The binder covered a mixed surface on a DUF2255 family protein from Micrococcales, where a short stretch of strand, parts of two helices and several loops presented aromatic, polar and charged side chains. Every effect described here came from how a structure prediction model rated the interface, so structures and outcomes alike were computed and not measured.

Target sequence, possibly one domain of the protein: MSDVGGGSSGRTRWTGPELGAFQAAFSLHLTAGASGPDAPEVEIGMVVSGGEVYVRAQRGIASQWYRASKRHGSGRVRLGDVSFDVLLSDAAPSALPAIDDAYRRKYGGLASFGPGARAATLRLDPRRPAGAI

Starting design, a 93-residue minibinder: MLDFTGLSKEEKKEVIEKAIKDLRNGASEDDVYFVLLSVLASAKDKEEFYEIASEIAKVLEKELEGDPELFYRFSSKMEGLQFREMVARFINQ

Predicted complex (target, then binder):
Amino acid sequence: MSDVGGGSSGRTRWTGPELGAFQAAFSLHLTAGASGPDAPEVEIGMVVSGGEVYVRAQRGIASQWYRASKRHGSGRVRLGDVSFDVLLSDAAPSALPAIDDAYRRKYGGLASFGPGARAATLRLDPRRPAGAI
Amino acid sequence: MLDFTGLSKEEKKEVIEKAIKDLRNGASEDDVYFVLLSVLASAKDKEEFYEIASEIAKVLEKELEGDPELFYRFSSKMEGLQFREMVARFINQ
């Protein structure tokens, strides 16, 4: 039995106000790998689509922040004065057409970086302090 | 910004190569960022901007292959600076 996800019961979702903040902001600052001194902060665009937040590497899968995001699976996002710990995972292929449209609406010509950039599309999920032990 | 608008594409590639070789040889990272951003700022349009960004990425990968920590750090910050420069030049006009 194949299982592509460890925690399959559901993911922490962004709240409505949080989605609004991502929608309203022009860019965010991402640090891939939550605490390493090697994890530079990088300014990138983002879109909200279908109740999710996405980022995309214009340089495609060769982008160093994308590769670090894939390697660590986690990071930190700064949105003005507010920061979120996040999980980073590949966007579902079925979501890509809507994500493309959202990028085009928000960033216009900056969003048209061909199929390489589509392959480097990640979903951000909030990583909340849970009732951990 | 340094003014590279009068250079040919080949001359701009030479500036990129020299700057990144200087980085390998211990030049200030901030000085090298400044030179590379100045080459990007010299682009006449989005097409040239993207070509310059691609050349920078290619040269970084080639010249820094022996220093993966520097390559990762410099390349990642450079991508953010390029995003900011592209926005300033082409989205807020």
């Amino acid at each position: 039995m194949s299982d592509v996800g460890g925690g399959s019961s559901g993911r922490t979702r962004w709240t409505g106000p949080e989605l609004g903040a991502f929608q309203a902001a022009f860019s965010l600052h991402l640090t891939a790998g939550a605490s390493g001194p090697d994890a530079p902060e990088v300014e990138i665009g983002m879109v909200v689509s279908g109740g999710e937040v996405y980022v995309r590497a214009q340089r495609g899968i060769a982008s160093q922040w994308y590769r670090a995001s894939k390697r660590h699976g986690s990071g930190r996002v700064r949105l003005g004065d507010v920061s979120f710990d996040v999980l980073l995972s590949d966007a579902a292929p079925s979501a890509l057409p809507a994500i493309d449209d959202a990028y085009r609406r928000k960033y216009g010509g900056l969003a048209s970086f061909g199929p390489g950039a589509r392959a480097a599309t990640l979903r951000l999920d909030p990583r909340r302090p849970a009732g951990a032990i | 910004m340094l003014d590279f608008t009068g250079l040919s594409k080949e001359e701009k590639k030479e500036v990129i190569e020299k700057a990144i070789k200087d980085l390998r040889n211990g030049a200030s990272e901030d000085d090298v960022y400044f030179v590379l951003l100045s080459v990007l700022a010299s682009a006449k349009d989005k097409e040239e901007f993207y070509e310059i960004a691609s050349e920078i990425a290619k040269v970084l990968e080639k010249e820094l292959e022996g220093d993966p920590e520097l390559f990762y750090r410099f390349s990642s910050k450079m991508e953010g600076l390029q995003f900011r420069e592209m926005v300033a030049r082409f989205i807020n006009q």

Most of the starting contacts came from the binder's helix 4. Its F71, Y72 and S75 lay against target Q64, its E79 hydrogen-bonded to target S63 and W65, and its F83 rested on target F26, E43, I44 and G45. Binder R84 paired with target E43, while binder M86, V87 and I91 gathered around target L110. Each mutant was made from the current lead and compared with it, beginning with this design.

F83Y, in helix 4, was predicted to be severely damaging. The phenylalanine had rested on target F26 and the strand from E43 to G45, but with tyrosine the binder could not be placed reliably. The only chemical difference was a hydroxyl, which suggested that the site lacked either the room or a hydrogen-bonding partner for it. The starting design remained the current lead.

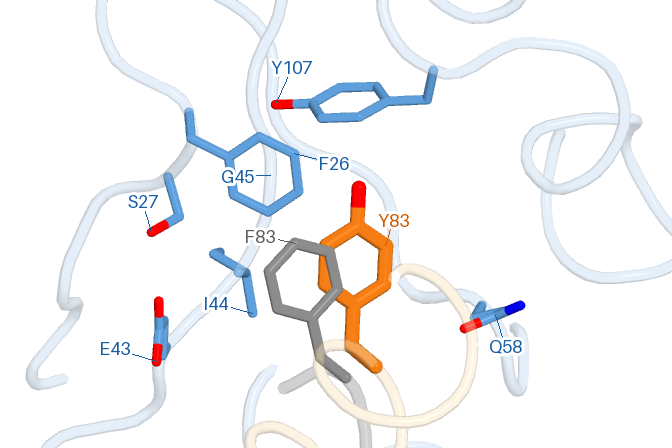
F83Y with target F26, E43, I44 and G45, showing the old side chain in gray, the new one in orange and target residues in blue. In every panel, a dashed line is a polar contact in that particular model; the description keeps to bonds found in a majority of the models.

A53Q, in helix 3, gave a predicted gain. Alanine had only grazed target R59, whereas the longer glutamine formed a hydrogen bond with target Q58. An amide able to reach this polar loop probably suited it better than a methyl group did. This mutant became the current lead.

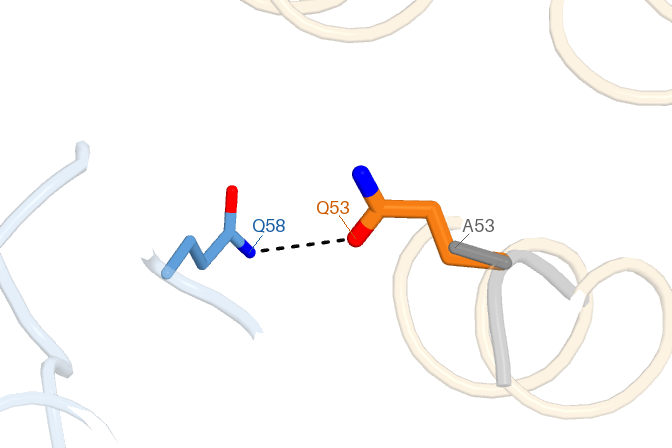
A53Q beside target Q58.

For F83P, the predicted effect was strongly negative. The ring had contacted target F26, S27 and E43 to G45, and without it no dependable binding arrangement emerged. Proline offers much less packing surface and tends to disrupt a helix, so either property could have contributed. The mutation was dropped.

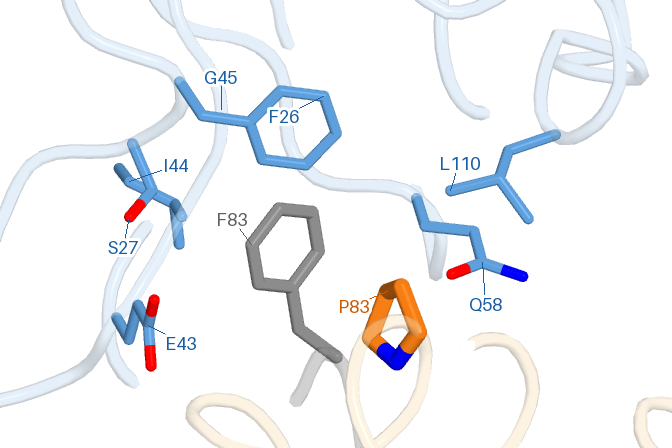
F83P laid onto the earlier design's pose, with target F26, S27, E43, I44 and G45.

K46Q, in helix 3, was predicted to be beneficial. Lysine had hydrogen-bonded to the backbone of target G109, and glutamine kept that bond while adding one to the backbone of target A111. Nearby, binder Y50 gained a hydrogen bond to the same A111 backbone and settled against target A111 and S112. The neutral amide seemed to let this part of the helix fit the loop more closely, and it was carried forward alongside A53Q.

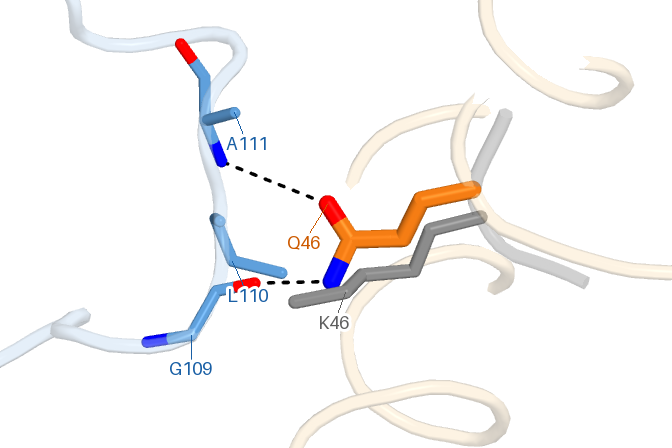
K46Q next to target G109, L110 and A111.

F71L+Q82E+I91M, which changed two positions in helix 4 and one in the following loop, was predicted to be advantageous. Binder L71 lay against target Q64 as the phenylalanine had. Binder Q82 had lacked a consistent partner, but E82 formed a salt bridge with target R59. Binder M91 retained the isoleucine's contacts with target F26 and Y107, though not with L110.

Elsewhere, binder Y50 gained contacts with target F113 and G114, while binder Q46, S76 and M86 lost theirs with target G109, P40 and L110, respectively. The new charge pair was a plausible contributor, but this comparison could not separate the three mutations. All three entered the current lead.

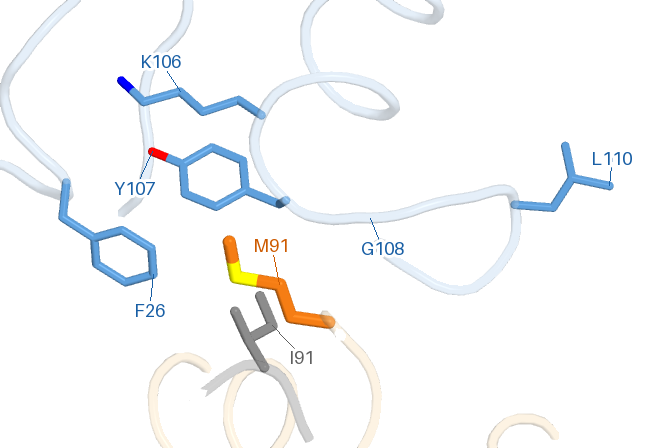
I91M among target F26, Y107 and L110.

R84T, in helix 4, brought a predicted loss. Arginine had both packed against target E43 and formed a salt bridge with it, while the short, neutral threonine scarcely reached it. Binder Q53 also lost its packing on target R59. Length and positive charge both appeared useful opposite this glutamate, and R84 was retained.

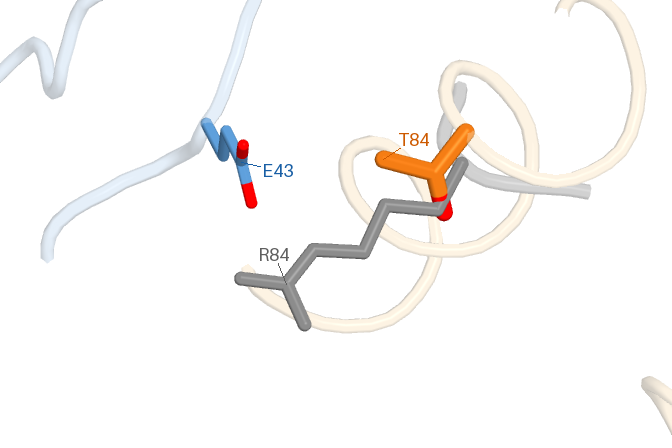
R84T opposite target E43.

F83T was predicted to be highly deleterious. Threonine hydrogen-bonded to target Q58, as the phenylalanine's backbone had, but made none of the ring's contacts with target F26, S27, E43 to G45 or Y107. Binder Q53 gained a bond to target Q58, while binder Q53 and R84 lost packing on target R59 and E43, respectively. Polar contacts apparently could not replace a broad nonpolar ring, so F83 stayed.

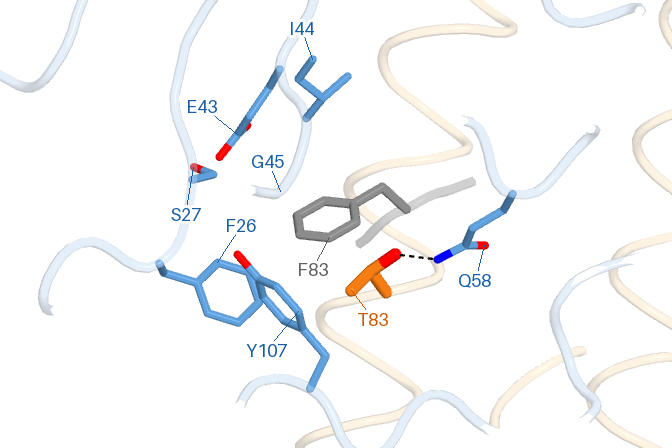
F83T with target F26, E43, I44, Q58 and Y107.

S75A+M78Y+E79Y, all in helix 4, produced a large predicted loss. In the current lead, binder S75 lay on target Q64 and binder M78 only brushed target R59. Binder E79 formed a salt bridge with that arginine and hydrogen bonds with target S63, W65 and the backbone of Q64. The mutant could not be positioned with confidence and was set aside. Replacing the well-connected carboxylate with a bulky ring was a likely cause, although the other mutations may have shared the blame.

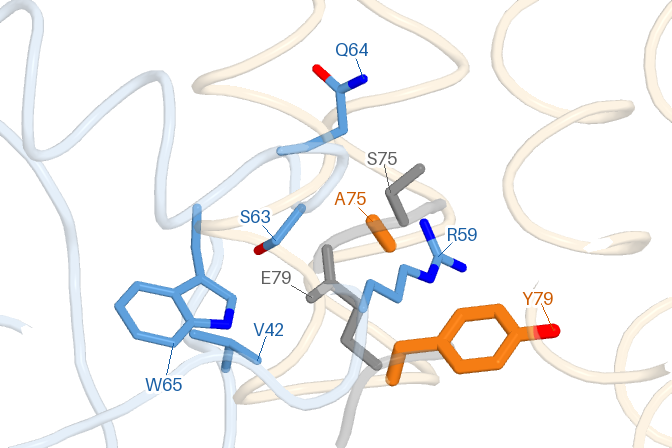
E79Y+S75A laid onto the earlier design's pose, with target R59, S63, Q64 and W65.

The predicted effect of R73E+S76A+E79I, also in helix 4, was strongly negative. Binder R73 had packed on target P40, and binder S76 had made only glancing contact with target P40 to V42. Again the model found no reliable placement, leaving no new contacts to inspect. Isoleucine could not supply the charge or hydrogen bonds of binder E79, but that position was never changed alone, so its importance remained an inference. None of these mutations was kept.

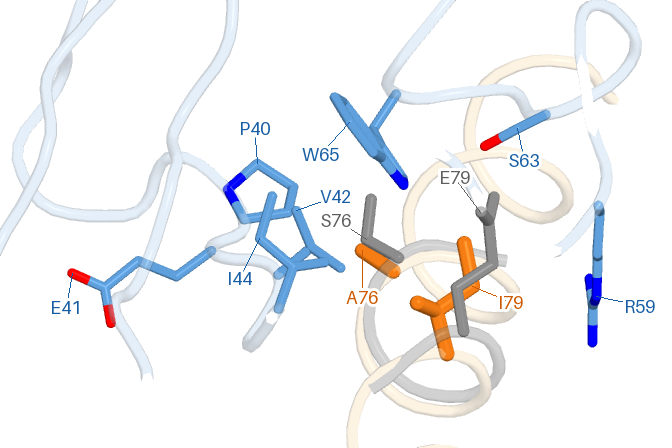
E79I+S76A near target P40, V42, R59, S63 and W65.

E82S was predicted to be very damaging. Serine gave up the salt bridge to target R59 and barely reached target Q58. Binder E79 also lost its salt bridge to that arginine and its packing on target R59 and S63, although binder M86 regained target L110. This single mutation suggested that binder E82 helped organize the charged contacts around the arginine, and the glutamate was retained.

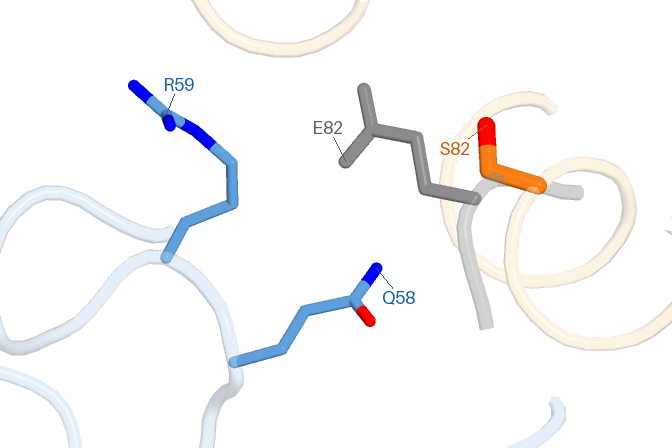
E82S beside target Q58 and R59.

Y50F, in helix 3, was predicted to be neutral. Tyrosine had hydrogen-bonded to the target backbone from A111 to G114 and packed on target F113 and G114. Phenylalanine lost those bonds and lay against target G114 and P115, while binder R84 gained contact with target F26 and the binder F83 backbone lost its bond to target Q58. The new packing may have offset the missing hydroxyl. The current lead kept Y50.

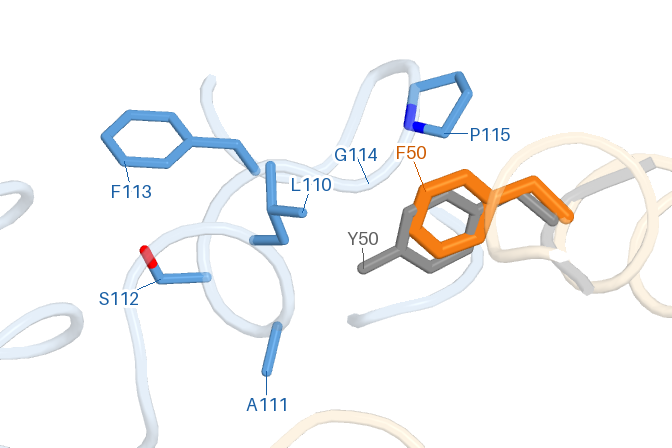
Y50F along the target loop from L110 to P115.

G80W, in helix 4, was predicted to be tolerated, with no clear change. Glycine had hardly touched target V42 and E43, whereas tryptophan packed on target F26, S27, E43 and I44 and hydrogen-bonded to E43. Contacts shifted along the helix: binder Y72 reached target V42 and W65, binder S75 traded target Q64 for R59, and binder E79 lost its salt bridge and its packing on target S63. Gains and losses may have cancelled, and the mutation was not adopted.

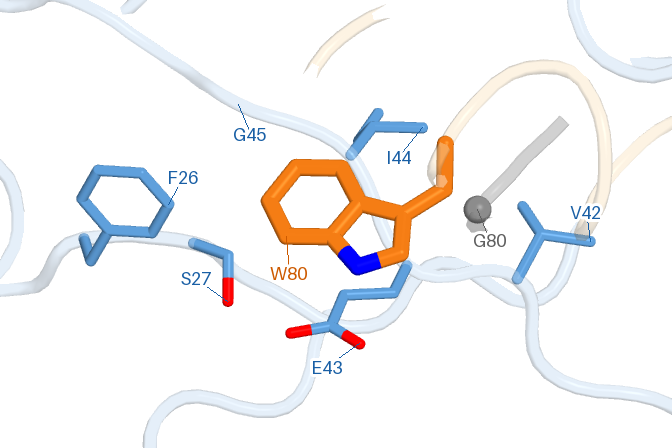
G80W with target F26, S27, V42, E43 and I44.

R73I was predicted to be deleterious. Arginine had lain against target P40, which the shorter, branched isoleucine only skimmed. Binder S76 picked up contact with that proline, evidently without making up the difference. The arginine's reach or charge may have mattered, and it stayed in the current lead.

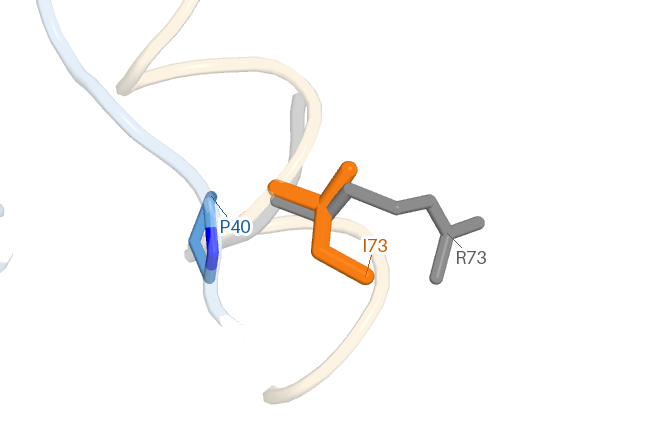
R73I next to target P40.

L71V+R84F+V87L, all in helix 4, resulted in a predicted loss. Binder V71 still touched target Q64, and binder L87 added target Y107 to the valine's contact with target F26. Binder F84 packed on target F26 and E43 but could not form the arginine's salt bridge, and binder F83 lost contact with target F26, S27 and E43. The missing charge echoed R84T, and the new side chains may also have crowded out F83, but no single cause was isolated. The mutant was discarded.

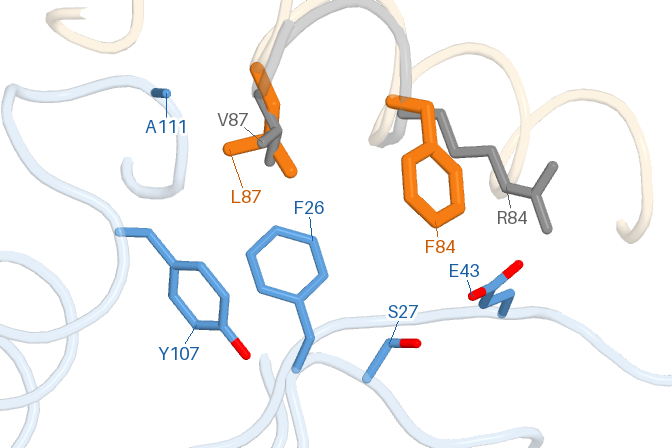
R84F+V87L with target F26, S27, E43 and Y107.

For E61L, in helix 3, the predicted loss was large. Glutamate had formed a salt bridge with target R67, while leucine made only marginal contact with target Q64 and R67. Binder Q46 and M86 regained contacts with target G109 and L110, and binder Y50 and R73 lost a hydrogen bond and a packing contact, respectively. The broken charge pair was the most direct explanation, and E61 was kept.

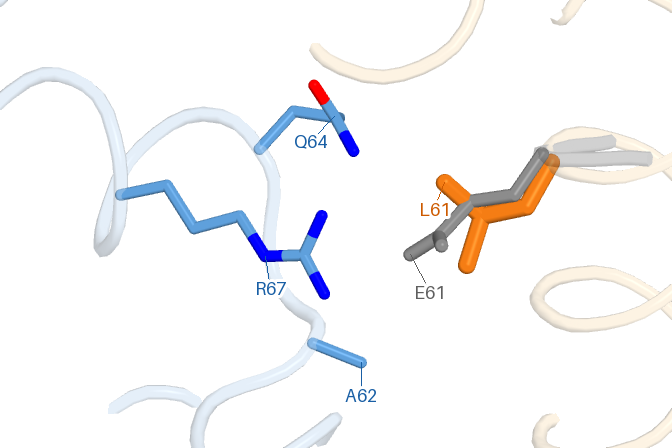
E61L near target A62, Q64 and R67.

M86L, in helix 4, had a negative predicted effect. Methionine had rested on target S112, whereas leucine lay against target L110 and F113. Binder Q46 and S76 gained contacts, while binder Y50 and F83 lost hydrogen bonds to target F113 and Q58, and binder R73 came off target P40. Leucine's new neighbours looked chemically suitable, so the contacts did not clearly explain the result. M86 was retained.

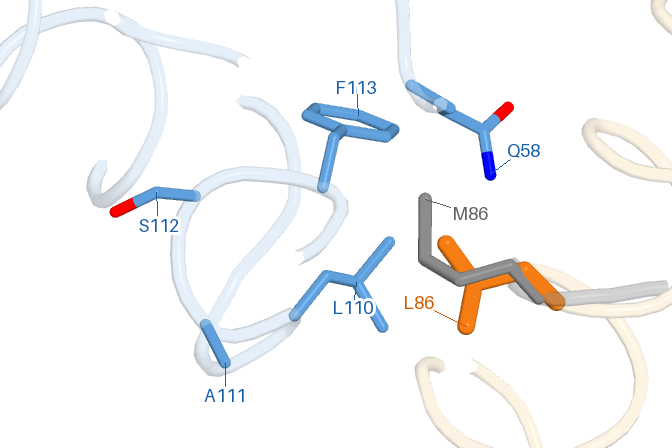
M86L among target L110, S112 and F113.

The best design overall was K46Q+A53Q+F71L+Q82E+I91M, which showed a large predicted gain over the start and had a confidently modelled interface.

Its sequence: MLDFTGLSKEEKKEVIEKAIKDLRNGASEDDVYFVLLSVLASAKDQEEFYEIQSEIAKVLEKELEGDPELLYRFSSKMEGLEFREMVARFMNQ

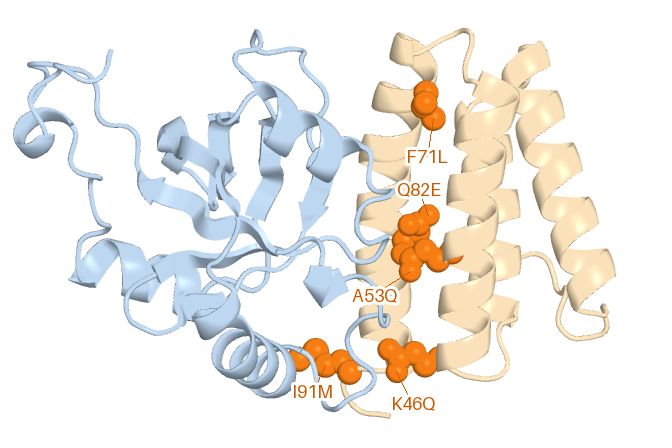
The whole final complex, with the target in pale blue, the binder in pale orange and the side chains that differ from the start as orange spheres.

Taken together, the predictions favored a binder with a nonpolar aromatic anchor supported by matched charges. The anchor was phenylalanine at binder position 83, against target F26 and the E43 to G45 strand, where tyrosine, proline and threonine were all strongly disfavored. The preferred charges were glutamate at binder 82 facing target R59, glutamate at binder 61 facing target R67, and arginine at binder 84 facing target E43. Binder E79 probably belonged in this group, although the evidence came only from combined mutations.

Around that core, the predictions favored glutamine at binder 46 and 53 to reach the target's loops, and the long side chains of binder R73 and M86 over the branched replacements tried. Binder positions 50 and 80 accepted phenylalanine and tryptophan, respectively, without benefit. The changes to avoid were those that removed a side chain's charge at 61, 82 or 84, or disturbed the packing of binder F83, even when they added hydrophobic contact nearby.